User: I have two sequences, and I'd like to learn what improves the second as a binder for the first.
Target, a bacterial plasmid stabilization protein: MKFIIRSTARQDILNQFIYLIDQGVPNVASRFVDAVDETISRLTKQPNIGMPKKLKNPRLQGIRKWPVKGFEVVWIYYLVTKDALRVIRVLHGKRDINRILDSERD
Starting design, a 90-residue minibinder: MDDEDWEDLEKWDERLIEILRRIVKRFNPHDEDAIKKLIKILVKIFMLLGRVDDDNDDDDEEEFKKDKRTKRMARKLKIDAKEIFKKRKE

Predicted complex (target, then binder):
Amino acid sequence: MKFIIRSTARQDILNQFIYLIDQGVPNVASRFVDAVDETISRLTKQPNIGMPKKLKNPRLQGIRKWPVKGFEVVWIYYLVTKDALRVIRVLHGKRDINRILDSERD
Amino acid sequence: MDDEDWEDLEKWDERLIEILRRIVKRFNPHDEDAIKKLIKILVKIFMLLGRVDDDNDDDDEEEFKKDKRTKRMARKLKIDAKEIFKKRKE
């Protein structure tokens, strides 16, 4: 199964990366990139391990979430199609996830 | 090659340079070990994020072309980062 990181999710990952650089911990930023890559790779092999999430937004029906390994406050929100895992957002778990995703434009 | 191809490359370059400028300001340009680590980290995130998300359902040939473009852009990032640090030393 291949994966696609949607542009919004790419920005999510980049923003977290920049935040870690700004905090003066580039070694942690490097590990975060590795962790995201490893977690996405695992999800492409086992796409059903993620927890289903109920949303009001019909465009995201079937969305699942799974934590980034080693950075478990950060969650990958993804959809599974026949041929691809689509990473929709990568968000901190303390954010208002329902508000963010229910307003998401596909 | 037409002007649209050049414009696309300039957009990627502008984005890379902006990211590098913010990051470079945090590092001592004379600390070569820190610079080497930074370049590796930048290449790493580019290899993860450099795949173009066009929502294109093209076959394996298009996936191969995207992979080659990503590797080319990662090499360009490495060269550009070295040039930014060189200019900061001047």
Where does the binder sit?

Model: Mostly on target helices, around Leu14, Phe17, Ile21 and Val33, with the strand residues Phe3 to Ile5 at one edge. From the binder's helix 1, Ile19 meets the target's Leu14, Ile23 meets Ile21, and Arg26 pairs with Asp22. From helix 2, Ile41, Leu42, Ile45, Leu48 and Leu49 cover the greasy centre, while Lys44 pairs with Asp34. Binding changes here are read from how a structure prediction model scores each variant's interface; neither they nor the poses are measured. I'll call the best design so far the parent sequence.

User: Take Ile23Val with Arg26Glu. Ile23 touches the target's Ile21, and Arg26 has a salt bridge to Asp22 plus hydrogen bonds to the backbone of Ile21 and Asp22. Would this mutant be a stronger or a weaker candidate for binding the target?

Model: Much weaker, by prediction, so the parent sequence stays. The model finds no placement it trusts, so there are no new contacts to read. A likely factor is charge: Glu26 would put a negative group near the target's negative Asp22.

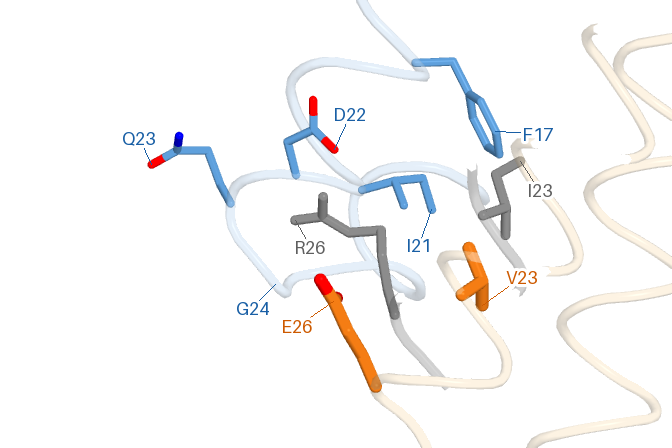
Close-up of Arg26Glu and Ile23Val near the target's Ile21 and Asp22, with old side chains gray, new ones orange and target residues blue. Here and below, any dashes link polar atoms that lie close in one sampled model; a bond that most other predictions lack is treated as absent in the text.

User: Arg22Val with Arg51Lys? Arg22 only grazes the target's Ile18, and Arg51, in the loop, hydrogen-bonds to Arg10 through its own backbone. Should I expect this to leave predicted binding intact, or change it?

Model: Change it, much for the worse, in the model's view. The parent sequence is kept. No reliable pose emerges, and the old contacts don't explain so large a drop: Arg22 had little to lose, and a lysine backbone could in principle make the same hydrogen bond.

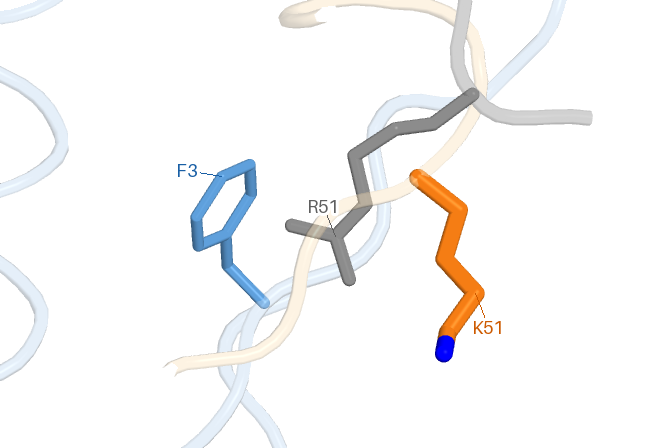
Close-up of Arg51Lys, with the target's Phe3 drawn.

User: Next, Ile45Trp with Asp55Gln. Ile45 lies against the target's Leu14, Phe17 and Val33; Asp55 has no steady contact. Does the pair weaken or strengthen predicted binding to the target?

Model: Weakens it, by a large margin, and the parent sequence is unchanged. The predicted complex loses its definition. Tryptophan is much larger than isoleucine, so crowding at position 45 is a reasonable suspicion, though the two mutations weren't separated.

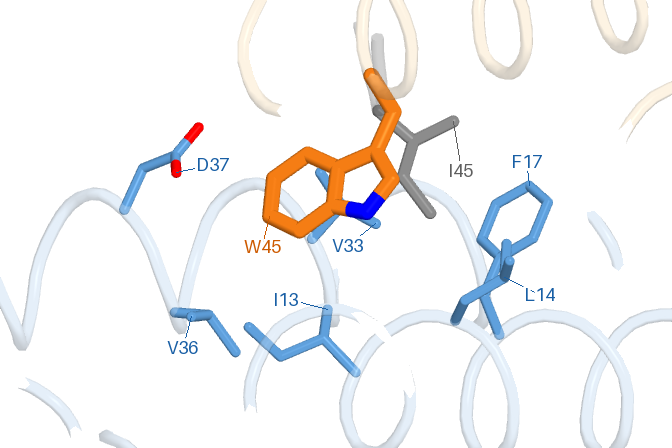
Close-up of Ile45Trp beside the target's Leu14, Phe17 and Val33.

User: What about Arg22Leu with Lys44Gln? Arg22 still just grazes Ile18, while Lys44 has a salt bridge to the target's Asp34 and a hydrogen bond to Ser30. Is predicted binding lost?

Model: Yes, it declines heavily, and the parent sequence holds. Again the model commits to no pose. Glutamine is uncharged, so it can't replace the salt bridge to Asp34, which may be part of the cost.

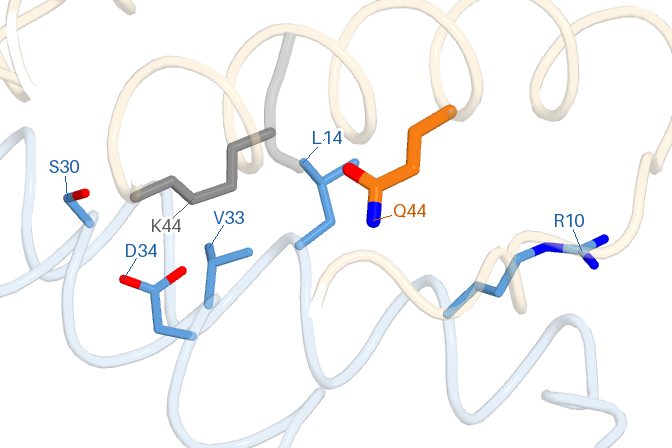
Close-up of Lys44Gln near the target's Ser30 and Asp34, with the mutant laid onto the earlier design's pose.

User: I'm curious whether Ile45Lys with Asp53Arg is predicted to hold the target more firmly than the parent sequence does. Ile45 has the greasy contacts we discussed, and Asp53 touches the target's Ile4.

Model: No, far less firmly, according to the prediction. The parent sequence carries on. No dependable interface is left to describe. Lysine's charge probably suits the oily surroundings of Leu14, Phe17 and Val33 badly, but Asp53Arg may contribute too.

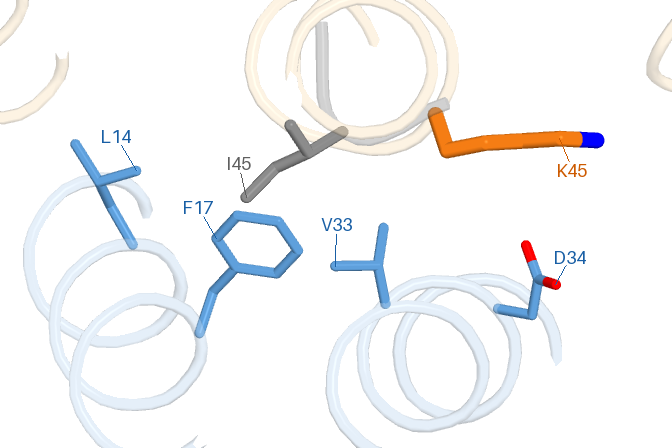
Close-up of Ile45Lys beside the target's Leu14, Phe17 and Val33.

User: Evaluate the effect of Arg26His with Asp55Ala on the binder's predicted affinity. Arg26 has its Asp22 salt bridge and backbone hydrogen bonds; Asp55 touches nothing steadily.

Model: No discernible effect on predicted affinity, so the parent sequence isn't replaced. His26 still touches Asp22 but loses the hydrogen bonds and salt bridge. Meanwhile Arg22 gains a salt bridge to Asp22, and Arg51 one to Asp37. Those new charge pairs may offset the loss.

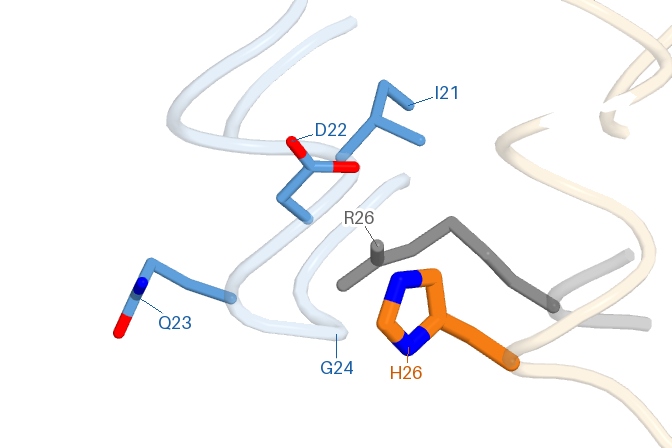
Close-up of Arg26His near the target's Ile21 and Asp22.

User: Now Ile41Val with Val52Arg. Ile41 rests on the target's Phe17, Pro26 and Ser30, and Val52 has no steady contact. Would this be a stronger or a weaker candidate?

Model: Weaker, it seems from the prediction, and the parent sequence remains. The model gives no firm pose. Valine is smaller than isoleucine and may fill the space less well, but the arginine at position 52 could equally matter.

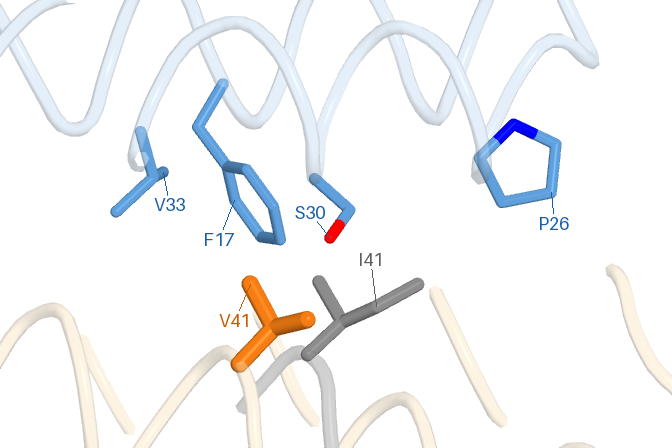
Close-up of Ile41Val near the target's Phe17, Pro26 and Ser30.

User: Then Ile41Thr with Ile45Leu, at two positions whose contacts we've covered. Should I expect predicted binding to stay intact, or change?

Model: Change, for the better. This mutant becomes the parent sequence, carrying Thr41 and Leu45 forward. Thr41 keeps Phe17 and Ser30, adds a hydrogen bond to Ser30 and gives up Pro26. Leu45 keeps Phe17 and Val33 but not Leu14, which Arg15 now touches. Arg22 also pairs with Asp22. Threonine's hydroxyl, which valine lacks, may help beside Ser30, though the gain belongs to the pair.

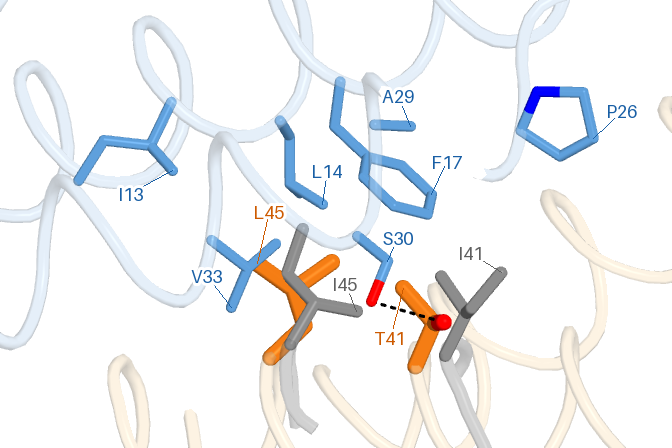
Close-up of Ile45Leu and Ile41Thr near the target's Phe17, Ser30 and Val33.

User: On that new parent sequence, try Phe27Ile with Val52Leu. Phe27 sits against the target's Pro26, and Val52 lightly brushes Phe3 and Ile4. Does this weaken or strengthen predicted binding?

Model: Weakens it, so Thr41 and Leu45 continue without these mutations. Ile27 has no steady contact with the target, while Leu52 now touches Arg10. Losing the flat aromatic ring beside Pro26 is a plausible reason.

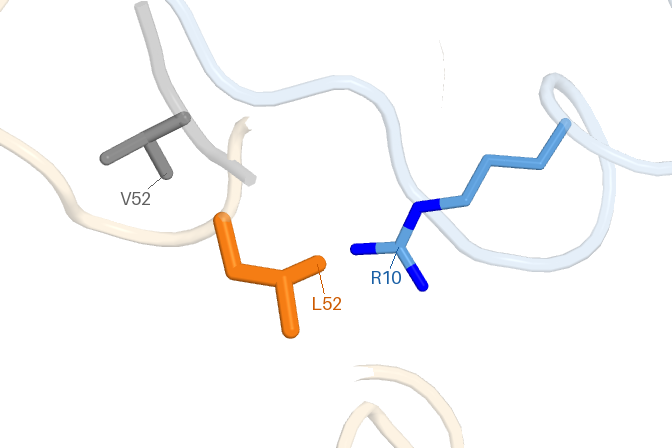
Close-up of Val52Leu near the target's Arg10, with the old binder laid onto the new pose.

User: Leu42Ile with Leu45Phe? Leu42 contacts the target's Phe17, and Leu45 contacts Phe17 and Val33. Is predicted binding lost?

Model: Yes, it falls sharply, and the parent sequence stands. The interface can't be modelled with confidence. Phenylalanine is bulkier than leucine and may not fit at position 45, but Leu42Ile also changes a side chain's shape, so the blame can't be assigned.

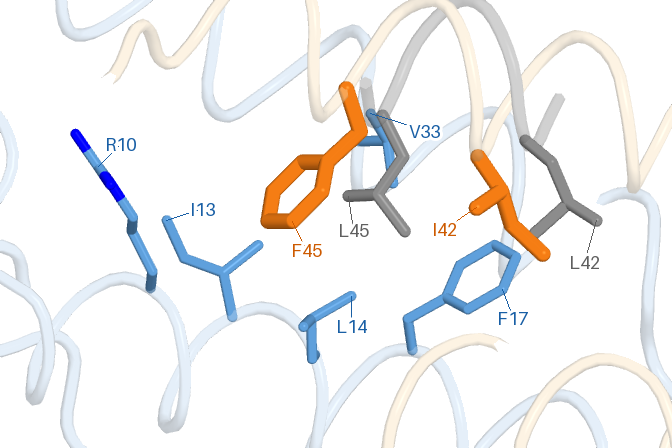
Close-up of Leu45Phe and Leu42Ile near the target's Phe17 and Val33.

User: I'd appreciate your insight on Trp12Ile with Arg15Gln. Trp12 lies on the target's Arg10 and Leu14, and Arg15 on Leu14. Is this mutant predicted to hold the target more firmly than the parent sequence does?

Model: Yes, much more firmly, as predicted. Ile12 and Gln15 join Thr41 and Leu45 in the parent sequence. Both new residues keep their predecessors' contacts. Leu16 now reaches Leu14 and Phe17, and Ile19 moves from Phe17 to Ile21, though Arg26 loses its salt bridge to Asp22. Perhaps the smaller Ile12 lets the helix settle closer; the two mutations weren't tested apart.

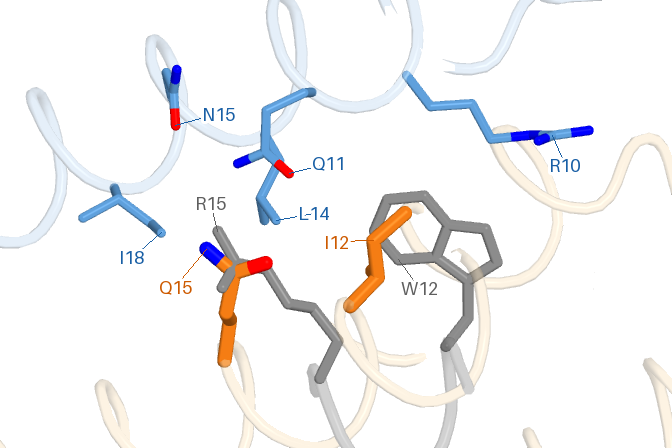
Close-up of Trp12Ile and Arg15Gln near the target's Arg10 and Leu14.

User: Evaluate Leu45Ile with Leu49Phe for predicted affinity. Leu45 touches Phe17 and Val33. Leu49 touches Arg10 and Ile13, and its backbone hydrogen-bonds to Arg10.

Model: Predicted affinity decreases greatly, so the parent sequence is retained. The binder shifts on the target. Ile45 touches Arg10, Leu14, Phe17 and Val33, and Phe49 reaches Ile5, Ile13, Val33, Val36 and Asp37. But Asp5 and Asp8 lose their links to Arg10. The larger Phe49 may force the shift; more greasy contacts don't make up for it here.

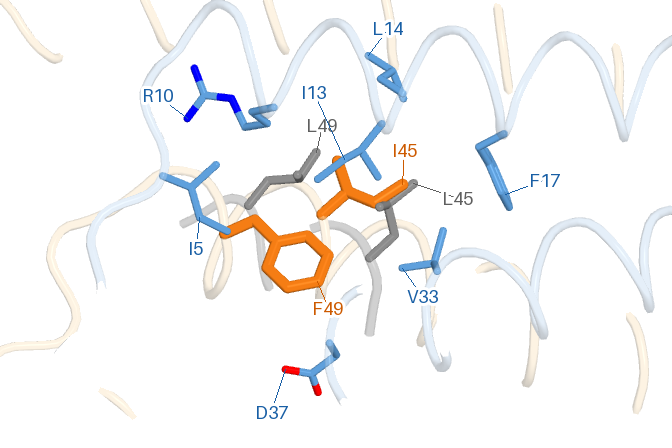
Close-up of Leu49Phe and Leu45Ile near the target's Arg10, Phe17 and Val33.

User: Asp8Glu with Phe27Leu, then. Asp8 hydrogen-bonds to the target's Ser7 and has a salt bridge to Arg10; Phe27 covers Pro26. Would this be a stronger or a weaker candidate?

Model: Much weaker, the model suggests, and the parent sequence goes on unchanged. Glu8 touches Ser7 but loses both polar links, Leu27 has no steady contact, and Leu16 lets go of Leu14 and Phe17. Glutamate has the same charge as aspartate but is longer, which may upset the fit. Losing the ring at position 27 may matter as well.

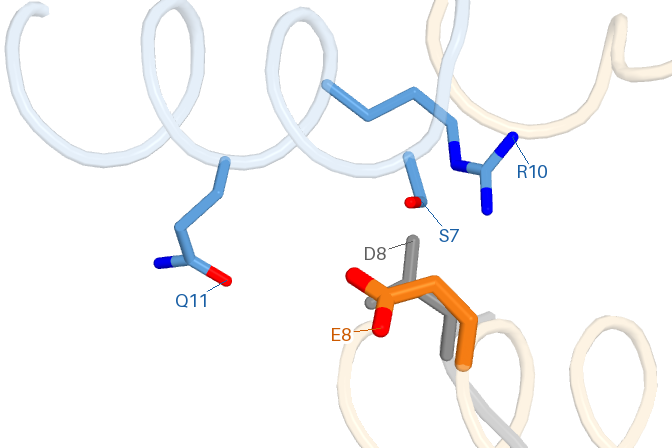
Close-up of Asp8Glu near the target's Ser7 and Arg10.

User: Suppose Asp8Glu comes with Lys78Glu instead. Lys78, in helix 3, has no steady target contact. Does predicted binding stay intact, or change?

Model: It changes for the worse, and the parent sequence is kept. This time Glu8 holds the salt bridge to Arg10 but not the hydrogen bond to Ser7. Farther along helix 1, Ile19 loses Ile21, Arg22 loses Asp22, and Arg26 loses its backbone hydrogen bond. Glutamate's extra length is again a possible cause, with Lys78Glu not ruled out.

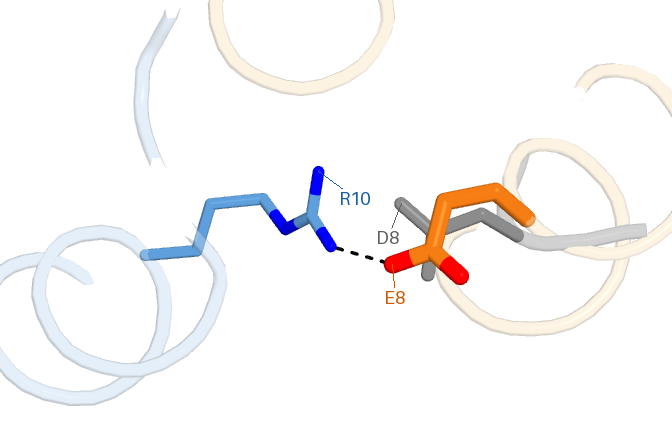
Close-up of Asp8Glu near the target's Arg10, with the old binder laid onto the new pose.

User: Does Leu42Met with Lys76Arg weaken or strengthen predicted binding? Leu42 touches Phe17, and Lys76 makes no steady contact.

Model: Weakens it severely, so neither mutation is adopted. Met42 still touches Phe17, but the binder shifts: Asp5 loses Arg10, Asp8 loses Ser7 and Ile12 loses Leu14. Methionine is more flexible than leucine and may hold that spot less firmly, yet the contact at position 42 alone doesn't explain the result.

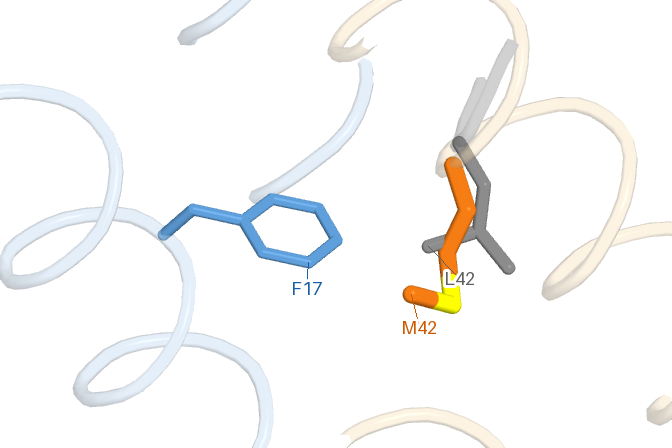
Close-up of Leu42Met beside the target's Phe17.

User: Ile23Tyr with Arg26Lys? Ile23 touches Ile21, and Arg26 now hydrogen-bonds only to Ile21's backbone. Is predicted binding lost?

Model: Yes, it declines, and the parent sequence persists. Tyr23 touches Ile21 and Pro26, while Lys26 hydrogen-bonds to the backbone of Asp22 instead. Phe27 is off Pro26, and Leu16 loses Leu14 and Phe17. The bulkier tyrosine may be displacing its neighbours.

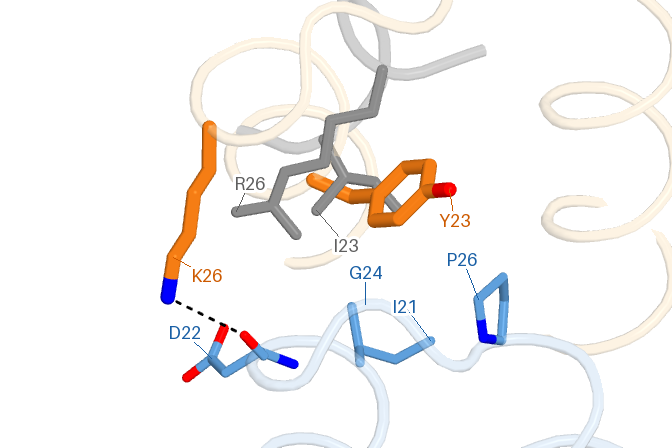
Close-up of Ile23Tyr and Arg26Lys near the target's Ile21, Asp22 and Pro26.

User: I also wonder whether Phe46Tyr with Lys82Arg is predicted to hold the target more firmly than the parent sequence does. Neither old residue has a steady target contact.

Model: No, less firmly, by prediction, so the parent sequence stays as it is. The new residues don't touch the target steadily either, and the contacts offer no explanation.

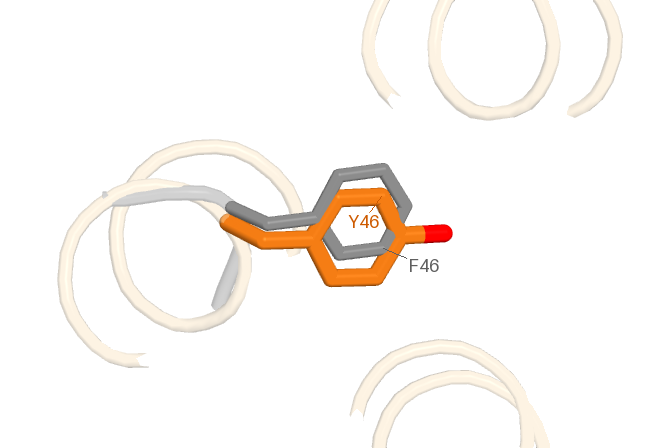
Close-up of Phe46Tyr, where no target residue is close enough to be drawn.

User: Evaluate Asp8Val with Gln15Arg for predicted affinity. Asp8 has its links to Ser7 and Arg10, and Gln15 touches Leu14.

Model: Predicted affinity drops steeply, and the parent sequence is again retained. Val8 has no steady contact, Arg15 still touches Leu14, and the pose shifts, with Asp5 and Ile12 both losing Arg10. Valine has no charge to pair with Arg10, a likely part of the loss.

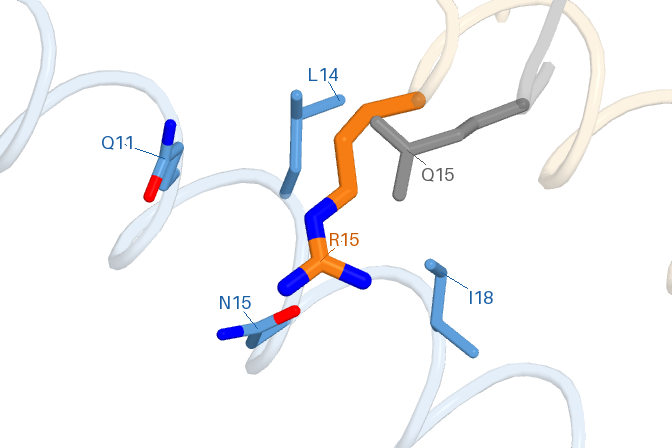
Close-up of Gln15Arg near the target's Gln11 and Leu14.

User: So which design finishes best, and what does it teach?

Model: The best is the starting design with four mutations, Trp12Ile, Arg15Gln, Ile41Thr and Ile45Leu, and it is predicted to bind far better than the start.
Final design: MDDEDWEDLEKIDEQLIEILRRIVKRFNPHDEDAIKKLIKTLVKLFMLLGRVDDDNDDDDEEEFKKDKRTKRMARKLKIDAKEIFKKRKE

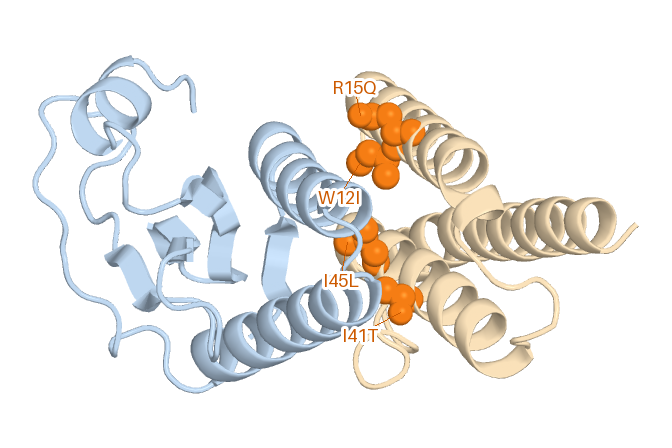
The whole final complex, with the target pale blue, the binder pale orange and the side chains that differ from the start shown as orange spheres.

User: What, then, does this target want from a binder?

Model: The predictions favor a greasy core with charged residues around it. At the core, Leu42 and Leu45 meet the target's Phe17, with Leu16 and Leu49 alongside. Leucine looks best at 42 and 45: isoleucine and methionine fared worse at 42, as did tryptophan, lysine and phenylalanine at 45, always with a second mutation present. Isoleucine at 45 was in the weaker start and in a later losing pair. At 41, a small side chain that can hydrogen-bond to Ser30 looks useful, as threonine does.

Around the core, acids suit the target's Arg10, and Asp8 looks better than glutamate or valine. Basic residues suit its acids: Lys44 for Asp34, Arg22 for Asp22. Position 26 tolerates histidine in one pairing, but glutamate there, facing Asp22, is a poor bet. Phe27 seems worth keeping against Pro26, since isoleucine and leucine both lose that contact. Ile12 and Gln15 are best kept together, as their benefit was only seen jointly.

What to avoid, then, is bulk or charge forced into the core, acids near Asp22, and trust in contact alone: some losing mutants touch plenty. Because every mutation came in a pair, these are leanings, and whether any of these designs really binds is unknown.